Mutating a minibinder against a VapC family toxin

The target was a VapC family toxin from a type II toxin-antitoxin system, modelled with this sequence: MKRLRSLTLDSNIFISEVKGDETYSDECGALISRIGVNFFLVEPALVLTEVGNAVGRNINLKAAEEEVDALLRMISVLIPCDKGFCVKAGLTGVEYDVYSADSLYLQAAISFKSVLVSLDEEFINKIKAKEPPIEVYHVKDFPYQQS

The starting design was a 94-residue minibinder: MKRLLLIVSNGFEEETQEIIREFVEAQLNEDDEEELRKILVKYIKKLIKVDPELIITILDLSNGFELKAKGSIVEVKSDDEEEAEEVLEELEKL

The two are predicted to dock like this:
Amino acid sequence: MKRLRSLTLDSNIFISEVKGDETYSDECGALISRIGVNFFLVEPALVLTEVGNAVGRNINLKAAEEEVDALLRMISVLIPCDKGFCVKAGLTGVEYDVYSADSLYLQAAISFKSVLVSLDEEFINKIKAKEPPIEVYHVKDFPYQQS
Amino acid sequence: MKRLLLIVSNGFEEETQEIIREFVEAQLNEDDEEELRKILVKYIKKLIKVDPELIITILDLSNGFELKAKGSIVEVKSDDEEEAEEVLEELEKL
Repeated sequence: MKRLRSLTLDSNIFISEVKGDETYSDECGALISRIGVNFFLVEPALVLTEVGNAVGRNINLKAAEEEVDALLRMISVLIPCDKGFCVKAGLTGVEYDVYSADSLYLQAAISFKSVLVSLDEEFINKIKAKEPPIEVYHVKDFPYQQS
Repeated sequence: MKRLLLIVSNGFEEETQEIIREFVEAQLNEDDEEELRKILVKYIKKLIKVDPELIITILDLSNGFELKAKGSIVEVKSDDEEEAEEVLEELEKL
């Protein structure tokens, strides 16, 4: 296997895969299956909160606990949302005109030179408009499919 | 799935990032416990030397092993206290 690339996923990728009944759920599942094969996963710690909360609200607490545990086992690098990181992410968010939660994913991806993937077209379009230093895709446009 | 979770604070310099990438790649495909320990020791030595500002925690989610490094200060905990002592001894051979 050649060198693995870094990947950062918006929480909606994991949530859509778990739900299974959304337009891009299958594509999210295919993307997640590349983790540990073609990519290693880098995430801000906020991903644990967002995935845990969404799964808990949509299914139940036990499912949320199980999904967060599975997510921790997929993540290679976790970035704590400490003061330094959050301040940097917030200022980056102003630069790209994105909301605060989105800023943490964007900053995590910039810091680790990750490919950033999301289902949120507005988030993706705002980033692309400002010529980001990383590759950014909606899951439907993700170009690195390998068996 | 696997092995070590790296919790990285203050490790965003380019040279540090490359070593972290190499570390992740090396351990990701390794299932043997003794080889994982060798990989851990090798890369922590490199990181401490290259980036004294790095703050990193390494967890093995399968067995309660935890290493925390801040500059040259390293703390190791494990459900197996002999394992923790062995890792510390290997790191002191810097």

The site centred on the target's V77 to I79 strand, its flanking loops, and nearby F40 and F112. The binder's first strand ran alongside, with backbone hydrogen bonds from L6 to target S76 and L78 and from V8 to target L78. The binder's first helix stretched from target K113, past F112 and F40, to R3, L4 and G36. All structures and binding outcomes here come from computation, not measurement.

The first design, L5T+Q17V, was predicted to leave binding about unchanged. On the binder's strand, L5 had rested against target I75, whereas the smaller, polar T5 hydrogen-bonded to the backbone of target L72 and I75. On the helix, V17 kept the glutamine's contact with target F112. The new hydrogen bonds may have offset the lost packing, and neither mutation was kept.

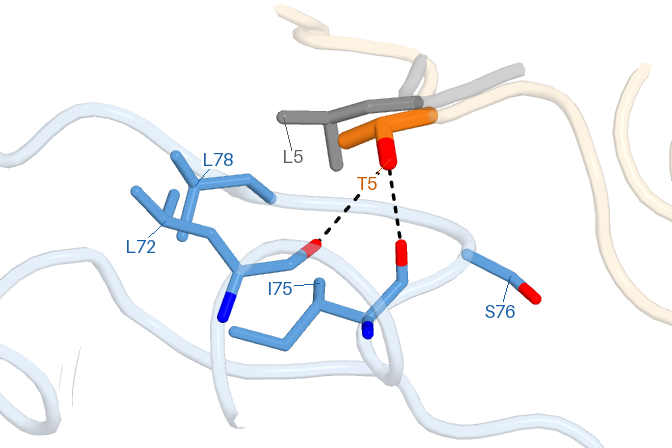
L5T is shown near target L72, I75, S76 and L78, with the old side chain gray, the new one orange and target residues blue. Each close-up shows one of several predicted models, with close polar atoms joined by dashes; the text follows the consensus of the predictions, so the two can differ.

With L5Y+I7E, predicted affinity was far lower than for the starting design. The bulky Y5 lay against target L78 instead of I75. Binder I7 had made a nonpolar contact with target P80, but E7 sat beside target D82, bringing two negative charges together. Either that repulsion or the larger ring could have unsettled the strand.

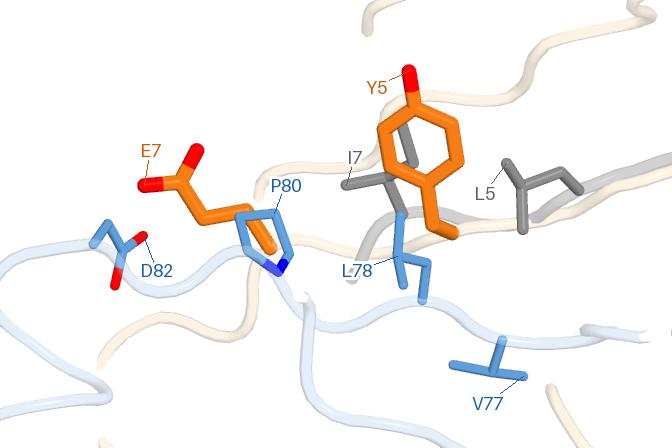
L5Y+I7E is shown near target V77, L78, P80 and D82, with the old binder laid onto the new pose.

E14D+I20N, both in the first helix, was predicted to impair binding. The shorter D14 preserved the salt bridge to target K113. Binder I20 had only grazed target V77 and F112, and N20 grazed F112 alone. These small differences do not readily explain the loss, although an amide may be poorly suited to such nonpolar surroundings.

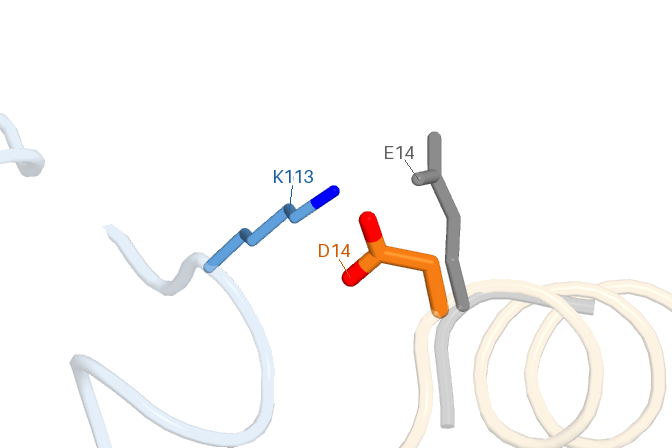
E14D is shown with target K113.

Q17D+V24D was predicted to be very harmful. In the starting design, Q17 had leaned on target F112, and V24 on target F40 and S76. The mutant could not be placed reliably, so its contacts are unknown. A plausible cause is the cost of stripping water from carboxylates to set them against aromatic rings.

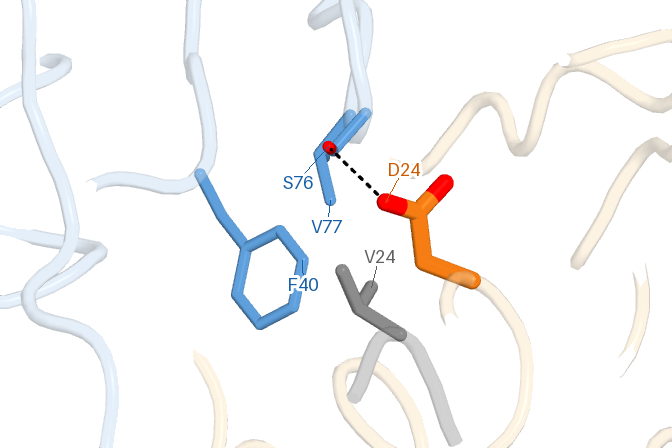
V24D is shown with target F40, S76 and V77.

V24I+E25D was predicted to be harmless but no better, and was not carried forward. Binder I24, still branched and nonpolar, stayed against target F40 while giving up S76. Binder D25 retained the glutamate's contacts with target R3 and the L4 backbone and added a salt bridge to R3. Meanwhile, binder R21 lost its hydrogen bond to target L4, so gains and losses may have cancelled.

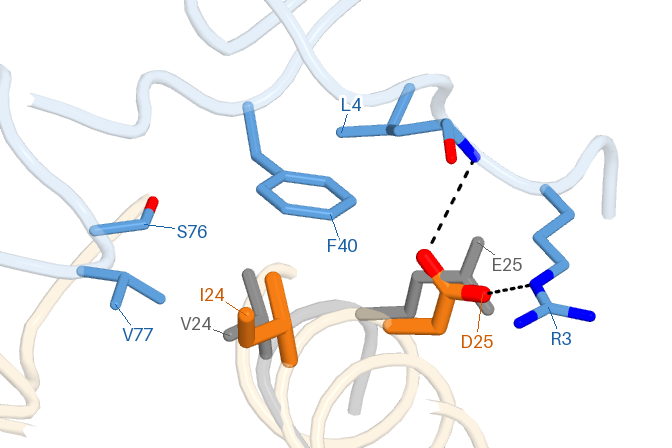
V24I+E25D is shown with target R3, L4, F40, S76 and V77.

Predicted affinity fell sharply with L5K+I20V. Binder K5 exchanged the leucine's packing against target I75 for contact with R73 and hydrogen bonds to the R73 and I75 backbone. Binder V20 met target F112 more fully than I20 had, while binder L61 lost target R73. Putting a lysine beside an arginine may have been costly, though the two mutations were not tested separately.

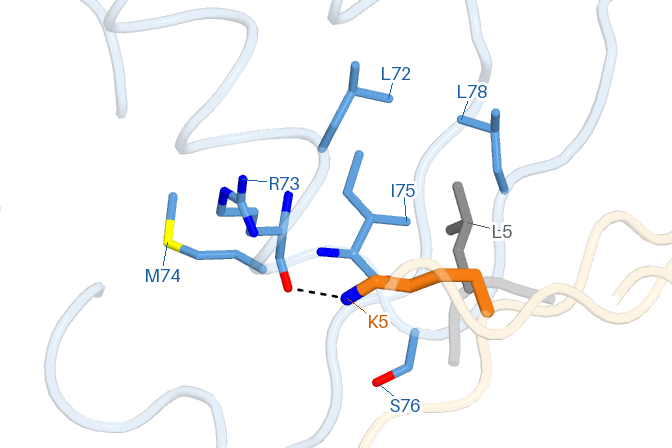
L5K is shown with target L72 through S76 and L78.

M1Y+L5P was predicted to impair binding severely. Neither residue at binder position 1 held a steady contact with the target. P5 still touched target I75, but binder V8 lost target V77 and binder L61 lost target R73. Proline lacks a backbone NH and restricts the chain's shape, so it may have distorted the strand just before its paired segment.

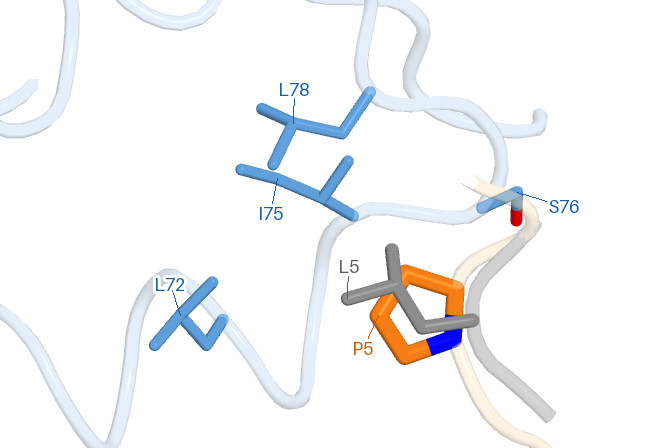
L5P is shown with target L72, I75, S76 and L78.

E18D+L28M made little difference to predicted affinity. Shortening binder E18 removed its salt bridge to target R3, and further along the helix, M28 reached target L4 in place of G36. This suggests that the salt bridge was dispensable, or that the methionine made up for it.

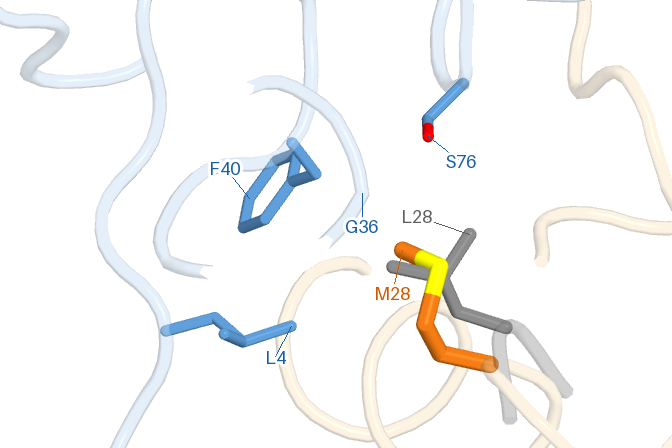
L28M is shown with target L4, G36, F40 and S76.

E25Q+L28A was also predicted to be neutral. The uncharged Q25 kept the contacts with target R3 and the L4 backbone, and added a hydrogen bond to the backbone of target K2. The small A28 lost target G36 and only brushed L4. In this combination, neither the charge at binder position 25 nor the leucine at 28 appeared essential.

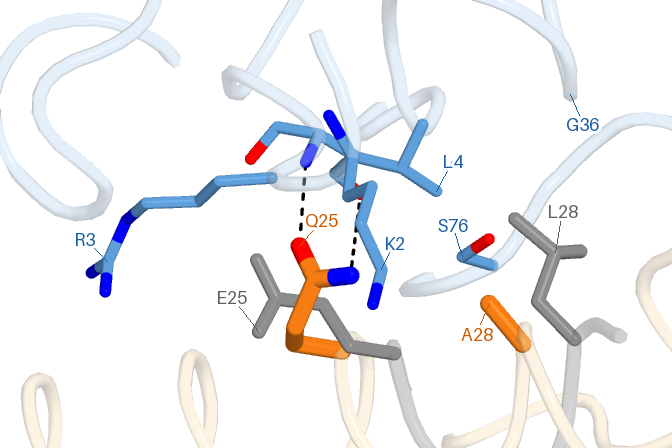
E25Q+L28A is shown with target K2, R3, L4, G36 and S76.

For R21Y+L28M, predicted affinity stayed about level. Binder R21 had touched target R3 and F40, with its positive charge close to that of R3. Y21 kept both contacts without the repulsion, reached target S6 and F112, and hydrogen-bonded to the backbone of F112 instead of L4. Binder M28 lay against target L4 and F40. The richer contacts brought no evident gain, and the starting design remained the best design so far.

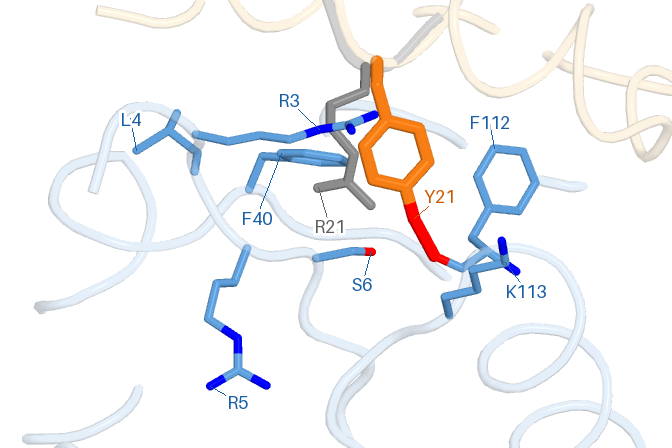
R21Y is shown with target R3 through S6, F40, F112 and K113.

V24R+N29S was predicted to weaken binding greatly. Binder V24 had sat against target F40 and S76, while N29, in a loop, had no stable partner. No dependable pose emerged for the mutant. Together with the designs carrying V24D and V24I, this suggests that position 24 needs a compact nonpolar side chain and tolerates neither charge.

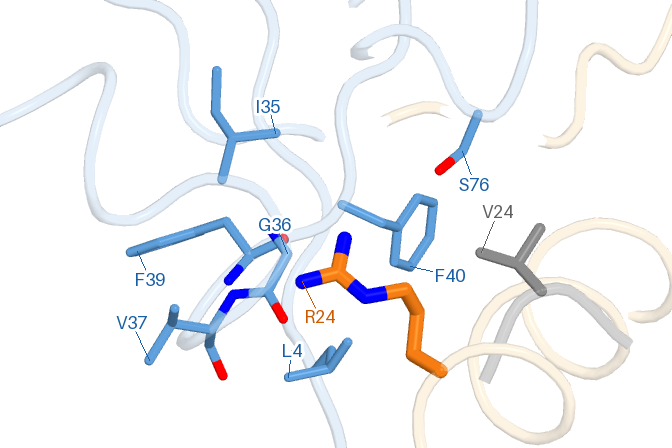
V24R is shown laid onto the earlier design's pose, near target L4, G36, F40 and S76.

L6Q+E25D gave a far lower predicted affinity. Binder L6 had paired with the target strand and rested on target V77. Q6 instead hydrogen-bonded to the backbone of target L72 and I75, and binder I7 took over its former partners, as though the strand had slipped by one residue. Binder D25 only skimmed target K2 and L4. Since E25D had been tolerated alongside V24I, the shift in strand register is the likelier cause.

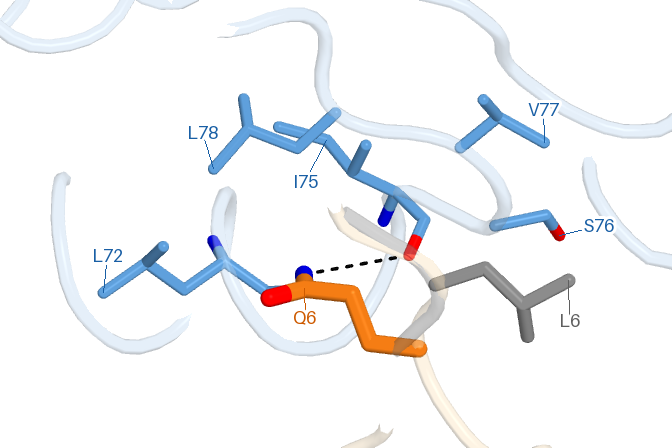
L6Q is shown with target L72 and I75 through L78.

I7H+V8M was predicted to be strongly harmful. Binder I7 had lain on target P80, and V8 had touched target V77 and F112 while bonding to the L78 backbone. Afterwards, H7 made only glancing contact with target L78 to P80, and M8 with target D82. Isoleucine and valine are beta-branched residues that favor strands, so replacing both may have loosened the pairing.

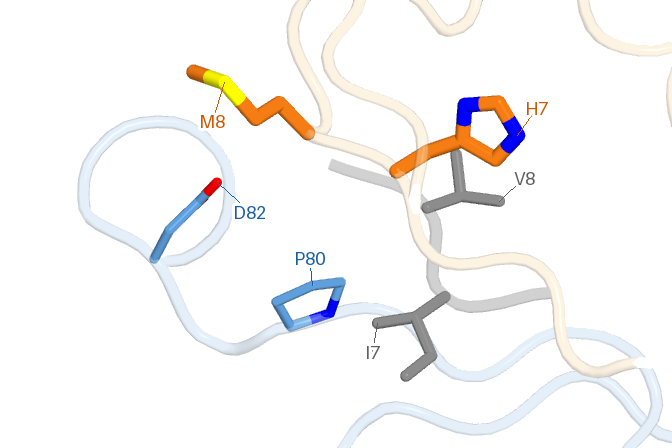
I7H+V8M is shown near target P80 and D82, with the old binder laid onto the new pose.

L28Y+I58V was predicted to improve binding and became the best design so far. Where binder L28 had touched only target G36, Y28 spread across target L4, G36 and F40 and hydrogen-bonded to the G36 backbone. Tyrosine offers a broad ring and a hydroxyl, which methionine and alanine lack. Binder position 58, in the second strand, had no steady target contact before or after, but an indirect contribution cannot be excluded. Both mutations were carried forward.

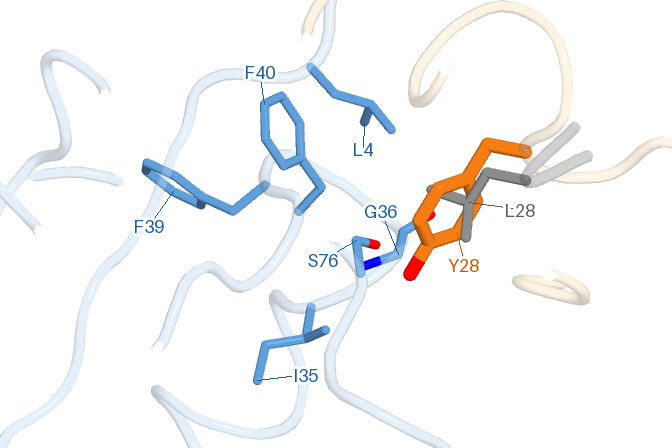
L28Y is shown with target L4, I35, G36, F39, F40 and S76.

Added to that design, F12N+E25Y left predicted affinity much the same and was not kept. Binder F12, in a loop, had been resting on target F85, whereas N12 barely reached target G84, F85 and K88. Binder Y25 traded a salt bridge with target R3 for packing along K2 to L4 and hydrogen bonds to the target's M1 and R3 backbone. Broader contact there may have balanced the looser loop.

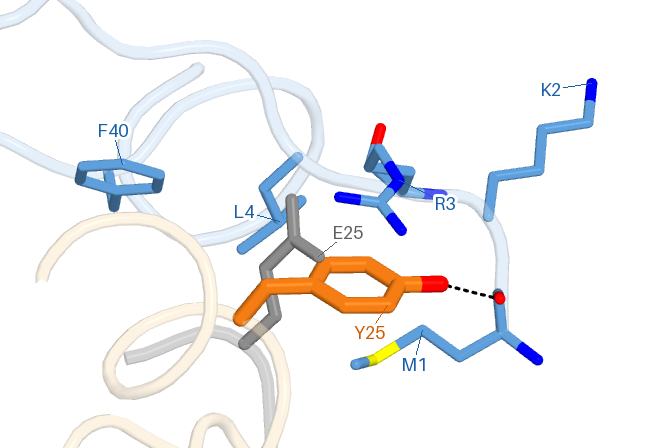
E25Y is shown with target M1 through L4 and F40.

With S9E+F12L, predicted affinity was higher than with L28Y+I58V alone, and both mutations joined the best design so far. Binder S9 had hydrogen-bonded to target D82, while E9 lay against target P80. Binder L12 touched target G84 rather than F85, and the backbone of binder N10 gained a hydrogen bond to target D82. The loop may have settled more comfortably, but that bond had also appeared with F12N+E25Y, so it is not a sufficient explanation.

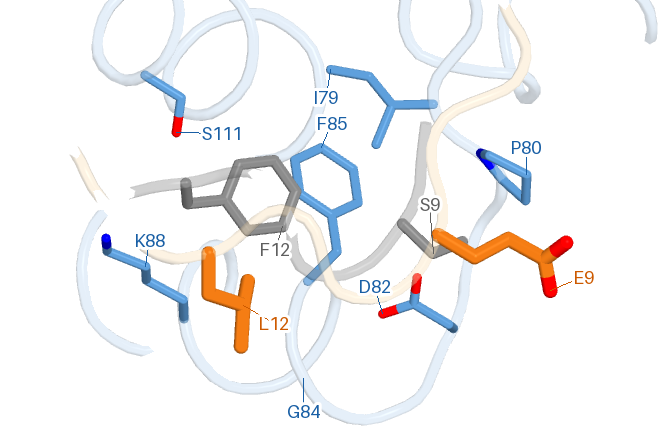
S9E+F12L is shown with target residues including P80, D82, G84 and F85.

Q17V+V74I was predicted to neither help nor harm that design, and was set aside. Binder V17 held on to target F112 but lost the glutamine's contact with S111. Binder position 74, in the fourth strand, made no lasting target contact with either side chain. As in the first design, valine seemed an adequate partner for the target's ring.

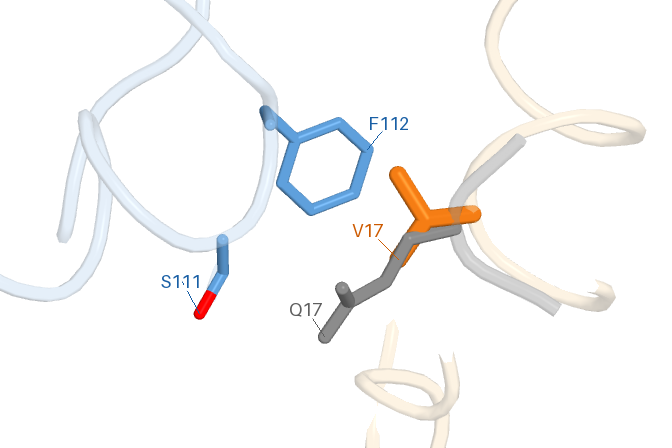
Q17V is shown with target S111 and F112.

The best design overall carried S9E+F12L+L28Y+I58V, with a confidently modelled interface and a far higher predicted affinity than the start. Its sequence was: MKRLLLIVENGLEEETQEIIREFVEAQYNEDDEEELRKILVKYIKKLIKVDPELIITVLDLSNGFELKAKGSIVEVKSDDEEEAEEVLEELEKL

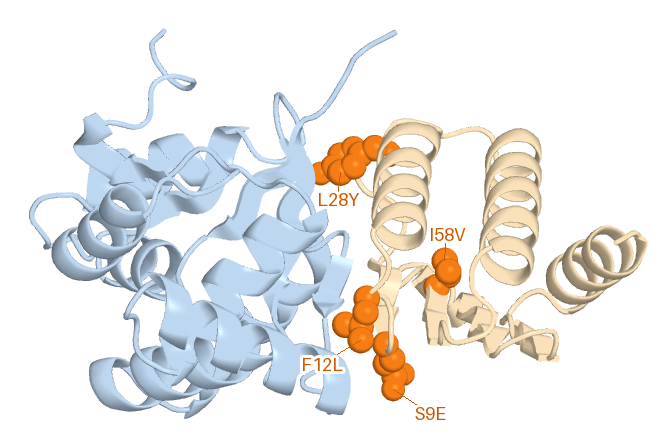
The whole final complex is shown with the target pale blue, the binder pale orange and the side chains that differ from the start as orange spheres.

Against this target, the predictions favor a binder strand paired through L6 and V8 with the backbone of target S76 and L78, with nonpolar side chains at positions 6 to 8 beside target V77 and P80. Binder position 5 accepted leucine or threonine. Designs with tyrosine, lysine or proline there fared badly, as did those with glutamine at 6, glutamate at 7, or I7H+V8M. Just beyond that segment, the predictions favor E9 together with L12.

On the binder's helix, they favor uncharged side chains facing target F112 and F40: glutamine or valine at 17, isoleucine at 20, and valine or isoleucine at 24, where charge is especially worth avoiding. Positions 18, 21 and 25 were more permissive. At 28 they favor tyrosine, tested together with V58, covering target L4 and F40 and bonding to the G36 backbone. Because the mutations came in pairs, these preferences are inferences, but they point to preserving the paired strand and nonpolar centre while refining the edges of the interface.